Tuning a helical minibinder against a SiaC family protein

How can a small binder cover exposed hydrophobic side chains while accommodating the charged and polar groups among them? This site on a SiaC family regulatory phosphoprotein domain-containing protein from Bacteroidota poses that problem, mixing tryptophan and leucine with glutamate, arginine and asparagine along its strands. All structures and binding outcomes here are predicted from models of the complex, and none is measured.

Target sequence: MGTAYEIRINCNEQEKKVEDVLGLSSDDSSMGWSLTIEENSPQFSDALSIFFDLISNNLPKLNSVGIKTEMITFWYLYEYEQECNMEFWPEITKKIGDLGVILCISCWEK

Starting binder: QSEEEEERKMLANIAKTEKMIADLEKKMKESGSSSSKEHPKLARLRHYLRFLKRQYEEARARRSQ

Folding the sequences together gives this model.
Amino acid sequence: MGTAYEIRINCNEQEKKVEDVLGLSSDDSSMGWSLTIEENSPQFSDALSIFFDLISNNLPKLNSVGIKTEMITFWYLYEYEQECNMEFWPEITKKIGDLGVILCISCWEK
Amino acid sequence: QSEEEEERKMLANIAKTEKMIADLEKKMKESGSSSSKEHPKLARLRHYLRFLKRQYEEARARRSQ
């Protein structure tokens, strides 16, 4: 388990419908639907924008299967070895805020 | 009735999530290196549990018994 970005849609019975709407299988189905982008992925630096586009482009269909934005969470999972800085640029923080999705950060020492 | 079945499913999911949290907390306690690593899944499980409980309370309020 290491540094990653993750999006979660908290659901019990809608997981399959969410997969159909988004065209993506869930990475971890233990708490609903999820997609994880790990630190070694070439998509890592764009992960939050990717999550935003995924949700905003499909929000009407997600709503139609019972998914509300309050069920959606963006996560930054950060494993640190020493003092570190995190930066979130205004463009992405505004998009997340306008979408109404919470951004959670979980940090732990290696 | 459908409402009763939905309520039972919500409570079952809450109980399942509570058990997952308890099992994970037990594993961390037994590791002996408990403070070295908080399991990242624990943070997400606790967030999910809070969401489930809020959802359940809202459903109960809407029924207006």
């Amino acid at each position: 388990m290491g540094t990653a970005y993750e999006i979660r849609i908290n659901c019990n019975e809608q997981e399959k419908k969410v997969e159909d709407v988004l065209g993506l299988s869930s990475d971890d189905s233990s708490m609903g639907w999820s997609l994880t982008i790990e630190e070694n992925s070439p998509q890592f630096s764009d992960a939050l924008s990717i999550f935003f586009d995924l949700i905003s482009n499909n929000l009407p269909k997600l709503n139609s299967v019972g998914i509300k934005t309050e069920m959606i969470t963006f996560w930054y999972l950060y494993e640190y070895e020493q003092e570190c800085n995190m930066e979130f640029w205004p463009e992405i923080t505004k998009k997340i805020g306008d979408l109404g999705v919470i951004l959670c950060i979980s940090c732990w020492e290696k | 009735q459908s409402e009763e079945e939905e309520e039972r499913k919500m409570l079952a999911n809450i109980a399942k999530t509570e058990k997952m949290i308890a099992d994970l907390e037990k594993k961390m306690k037994e590791s002996g290196s408990s403070s070295s690593k908080e399991h990242p899944k624990l943070a997400r499980l606790r967030h999910y549990l809070r969401f489930l409980k809020r959802q359940y309370e809202e459903a109960r309020a809407r029924r207006s018994q």

Each candidate mutates the reference, meaning the best binder so far.

What happens with S36->F + R44->Q, both in the binder's second helix? The result is a predicted gain, and both mutations enter the reference. S36 only grazes target E109, whereas F36 lies against target G2, T3, A4, L77, E79 and W108. R44 forms a salt bridge with target E6 but sits near the positive R8; neutral Q44 hydrogen bonds to both. Binder K41 also picks up target D28 and S30. Better burial and less repulsion may both contribute.

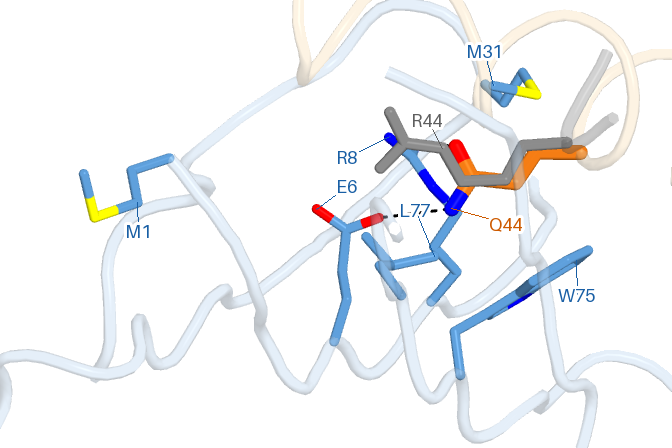
R44->Q, with the old side chain gray, the new one orange, and target residues including E6, R8 and W75 blue. These views use one predicted model apiece and draw its polar contacts as dashes; the discussion ignores those that don't recur across predictions.

How does H39->T fare in the same helix? It brings a large predicted loss and is dropped. H39 rests against target W108, and with threonine the binder cannot be placed reliably. A short, branched side chain probably cannot replace the contact between rings.

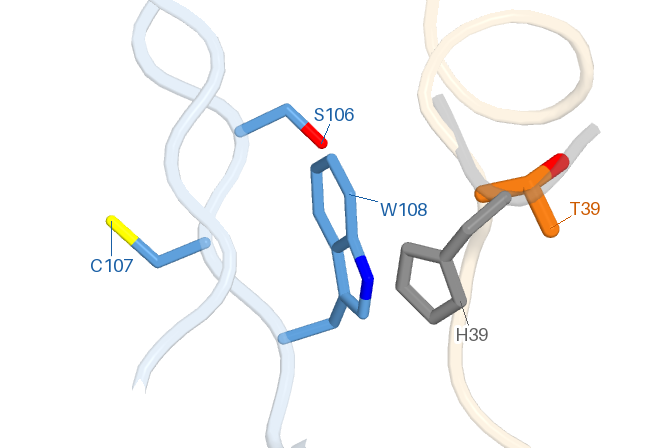
H39->T, overlaid on the earlier pose, near target S106 and W108.

What about N13->Y, in the first helix? This is a predicted gain, and Y13 joins the reference. Asparagine only brushes target N12, while tyrosine lies against N12 and E13 and hydrogen bonds to E13. Its long ring and polar tip appear to suit this loop.

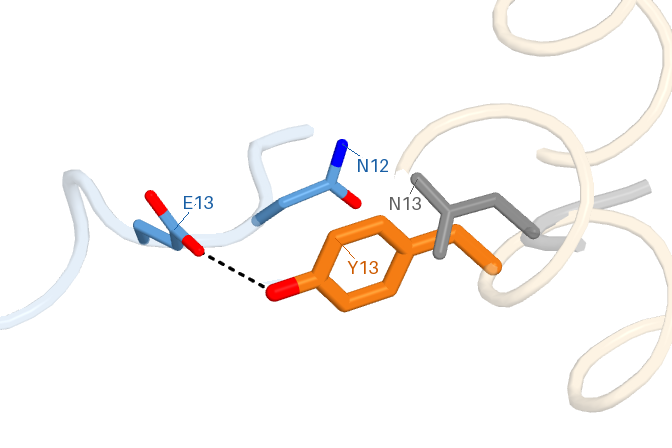
N13->Y beside target N12 and E13.

Where does Y13->S + F36->S + H39->K + Y48->N lead? To a large predicted loss, with no dependable binding pose, so the reference stands. Four rings disappear: Y13 from target N12 and E13, F36 and H39 from around target W108, and Y48 from target N10 and M31. Lost packing is the likely cause, though no single mutation can be blamed.

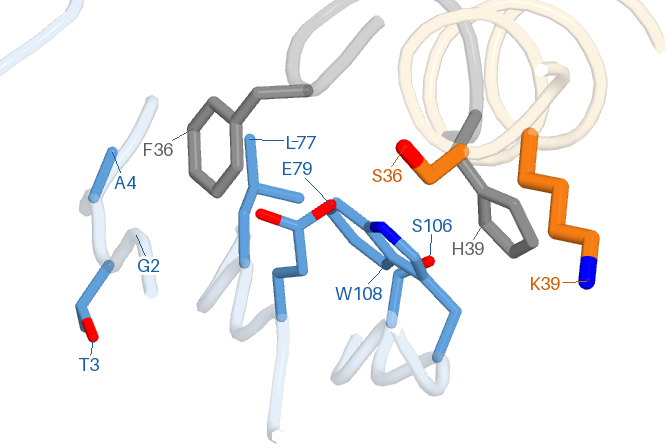
F36->S + H39->K, overlaid on the earlier pose, near target L77, E79 and W108.

What comes of P40->A + Y48->F + L52->Q + Q55->K, along the second helix? A predicted gain carries all four into the reference. A40 keeps proline's contact with target L77 but not W108. F48 still covers target N10 and M31, giving up tyrosine's hydrogen bonds to N12 and the C11 backbone. Binder position 52 skims target N12 as before, while K55 trades a marginal N12 contact for a salt bridge with target E70. That charge pair plausibly helps, but its effect is not isolated.

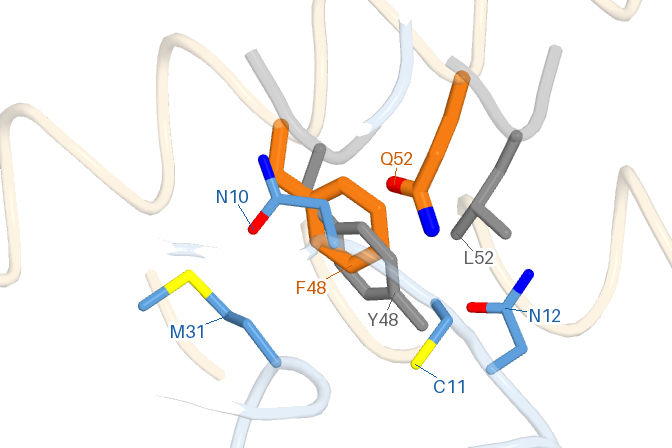
Y48->F + L52->Q near target N10, N12 and M31.

How does A40->G + F48->M compare? It gives a predicted loss and is set aside. Without alanine's methyl group, G40 scarcely reaches target L77, while M48 retains the contacts with target N10 and M31. Glycine may loosen the helix, and flexible methionine may fit less snugly than a ring.

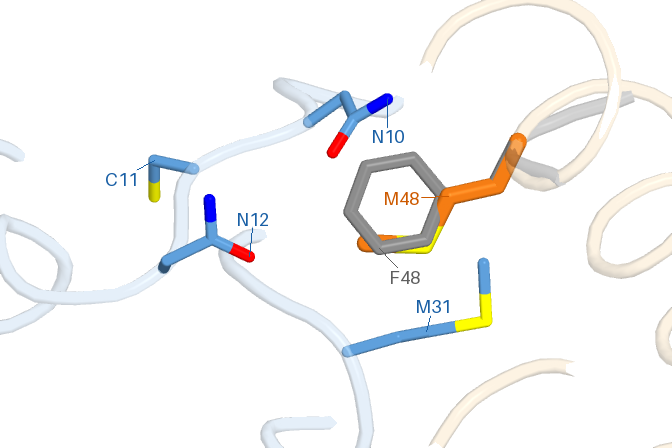
F48->M beside target N10 and M31.

What does Y13->R + L45->K do? The predicted loss is large, and neither is kept. R13 exchanges tyrosine's packing and hydrogen bond with target E13 for a salt bridge, but binder K9 loses its own bridge to E13. K45 stays on target M31 and hydrogen bonds to S30, while binder K41 loses both contacts. The new charges seem to displace existing partners.

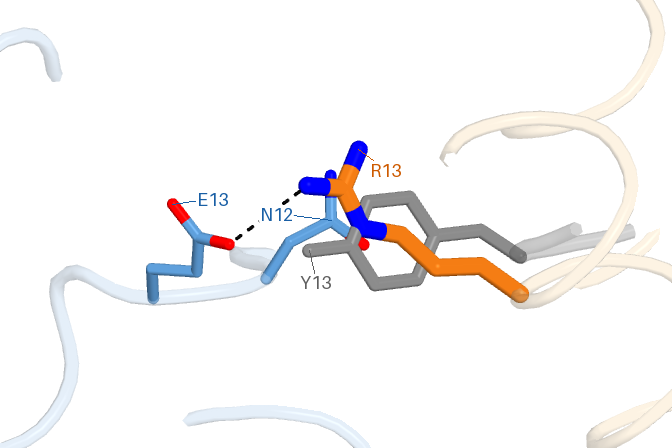
Y13->R beside target N12 and E13.

And Y13->T by itself? A large predicted loss leaves tyrosine in place. Threonine makes no lasting contact where tyrosine meets target N12 and E13, and binder K9's salt bridge disappears too. Threonine is probably too short to reach the loop.

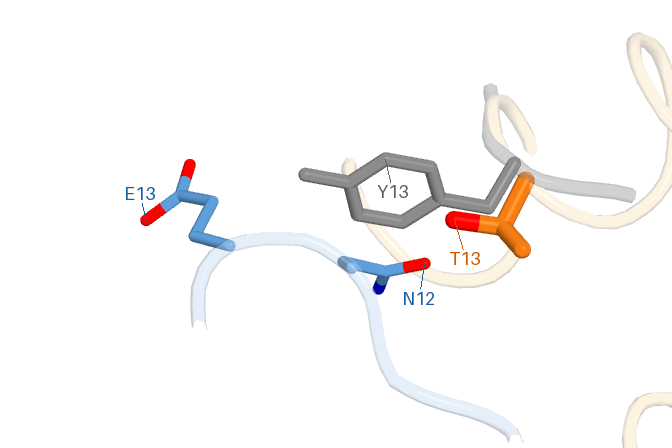
Y13->T with target N12 and E13.

What follows from Y13->D + F36->S + F48->N + F51->M? This candidate is discarded with a large predicted loss. D13 loses hold of the target loop, perhaps repelled by E13, and N48 hardly reaches target N10 and M31. M51 meets target I102, where F51 meets E70 and M71. S36 hydrogen bonds to target E79, W108 and the M1 backbone, but these bonds apparently cannot offset so much lost packing.

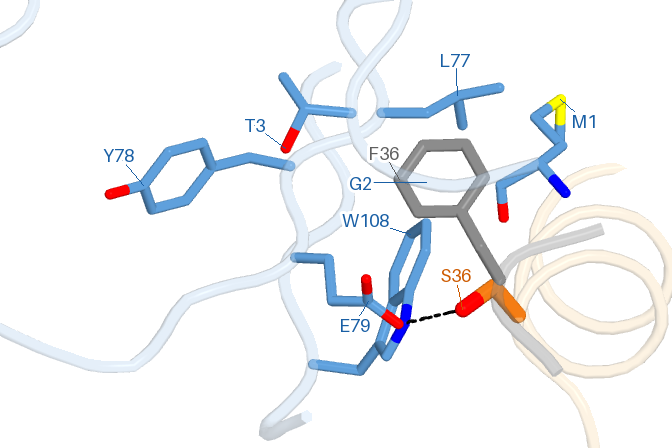
F36->S near target M1, E79 and W108.

How does E3->D + F36->S + H47->F + F51->L turn out? It shows a large predicted loss and no trustworthy pose, so the reference holds. Binder E3 has no stable target contact to lose. The other mutations alter the rings facing the target: F36 around L77 and W108, H47 on T73, W75 and I102, and F51 on E70 and M71. Those three are the likelier causes.

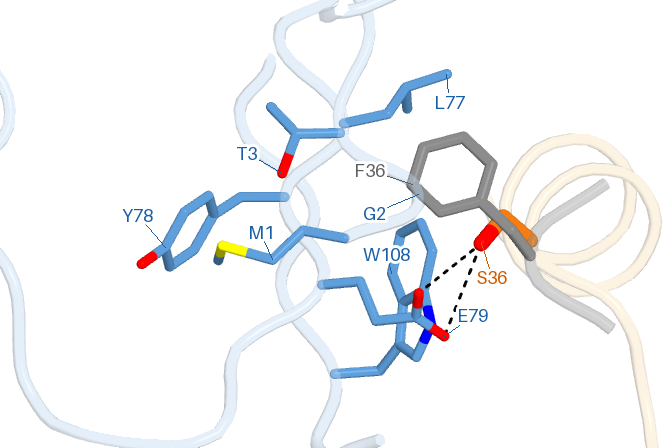
F36->S with target L77, E79 and W108.

What is the effect of E38->Q, in the second helix? Predicted binding is about unchanged, and E38 stays. Neither side chain engages the target steadily, which probably explains why removing the charge matters little.

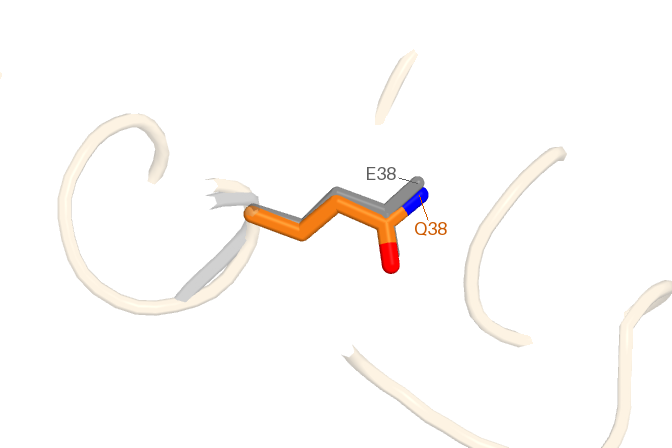
E38->Q, with no target residue close enough to draw.

What happens with F36->K + L45->K? A large predicted loss rules the pair out. Of the broad target patch under F36, lysine retains only W108, and binder H39 and A40 lose their packing nearby. K45 still meets target M31, as leucine does. Both positions seem to prefer hydrophobic side chains, although neither mutation is tested alone.

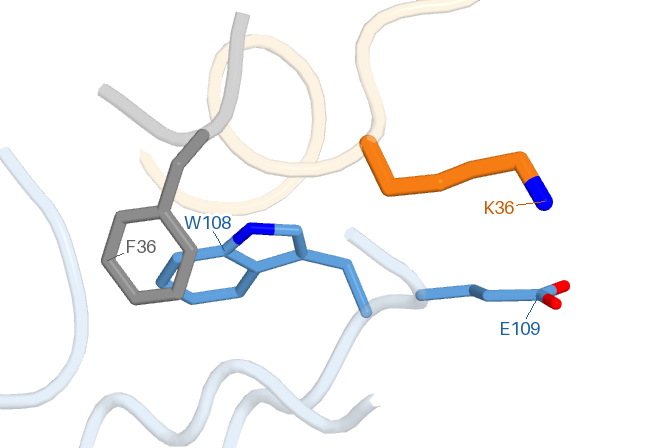
F36->K near target W108 and E109, with the old binder overlaid on the new pose.

How does F48->Q perform? It yields a predicted loss, so F48 remains. Glutamine keeps the contacts with target N10 and M31 and adds a hydrogen bond to the M31 backbone. However, binder Y13 shifts from target E13 toward C11, and binder Q44 leaves M31. The ring may help seat these other residues.

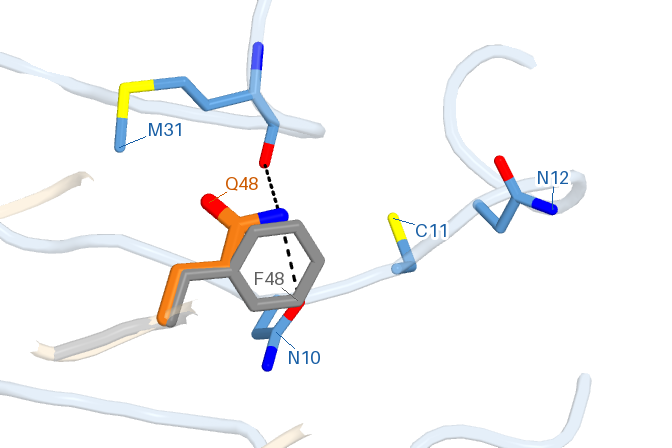
F48->Q beside target N10, C11 and M31.

What about K9->I + K41->L + F48->L + F51->G? The answer is a predicted loss, and none is retained. I9 gives up the salt bridge to target E13. L41 keeps target M31 but loses the bridge to D28 and the hydrogen bond to S30. L48 still covers target N10 and M31, while G51 leaves E70 and M71. Missing charge pairs and missing packing could each contribute.

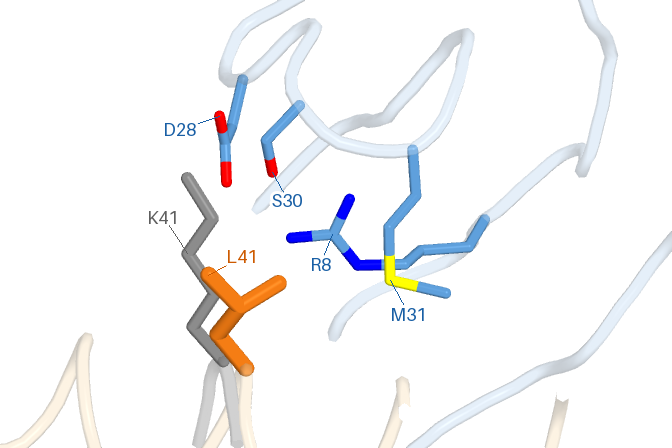
K41->L near target D28, S30 and M31.

Where does H39->E + F48->M land? At a predicted loss, leaving the reference intact. E39 still touches target W108, and M48 still touches target N10 and M31, so the direct contacts do not explain it. Both candidates carrying M48 lose the packing of binder Q44 against M31, hinting that shape at position 48 matters.

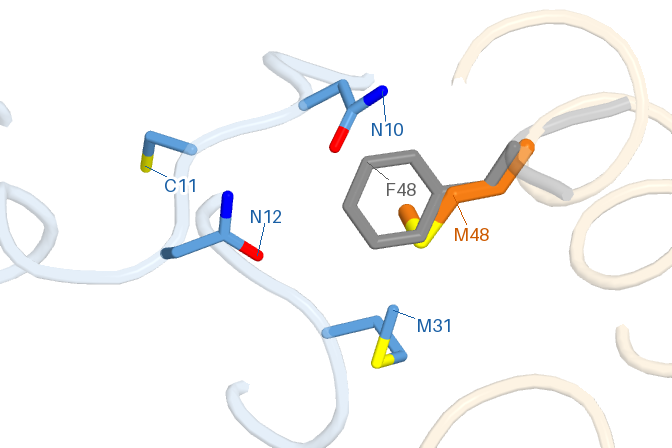
F48->M with target N10, N12 and M31.

What does K41->R + R60->V bring? A predicted gain makes it the reference. R41 keeps the salt bridge to target D28 and adds one to E6, although it gives up S30 and M31 and approaches the positive R8. Binder Q44 and Q52 gain hydrogen bonds to target E6 and N12, respectively. Position 60 has no steady target contact either way, so arginine's broad charged group is the likelier explanation, though V60 may act indirectly.

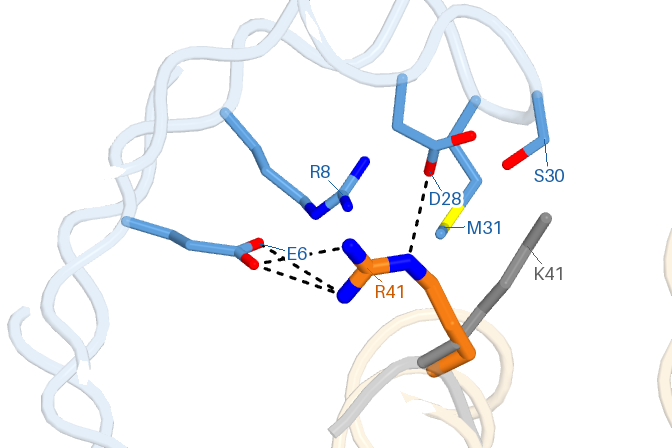
K41->R near target E6, R8 and D28.

This candidate is the best overall, with a large predicted gain over the start and a confidently modeled interface. It carries N13->Y + S36->F + P40->A + K41->R + R44->Q + Y48->F + L52->Q + Q55->K + R60->V.

Final binder: QSEEEEERKMLAYIAKTEKMIADLEKKMKESGSSSFKEHARLAQLRHFLRFQKRKYEEAVARRSQ

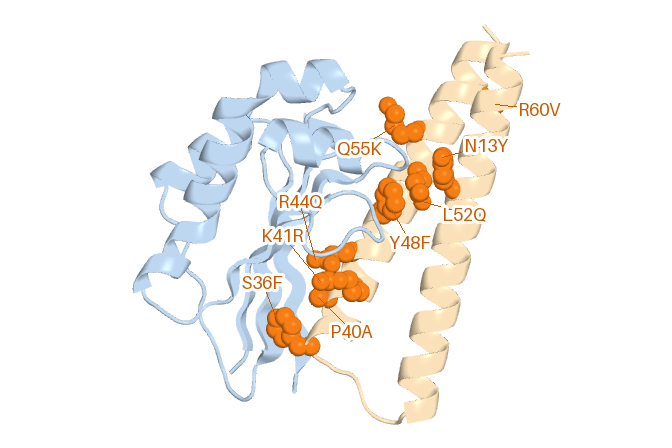
The final complex, with the target pale blue, the binder pale orange, and side chains that differ from the start as orange spheres.

For this target, the predictions favor a binder with rings spread across the site: F36 on the patch around target L77 and W108, H39 against W108, H47 over W75, F48 on N10 and M31, F51 by M71, and Y13 on the loop bearing N12 and E13. Single mutations support the rings at binder positions 13, 39 and 48, while evidence for the others comes from combinations.

Around those rings, the predictions favor neutral Q44 between the target's oppositely charged E6 and R8, hydrophobic L45 on target M31, and positive side chains facing target acids: K9 toward E13, R41 toward E6 and D28, and K55 toward E70. They disfavor replacing the rings with small or flexible polar side chains, even ones that add hydrogen bonds, and introducing charges that merely take over another residue's partner.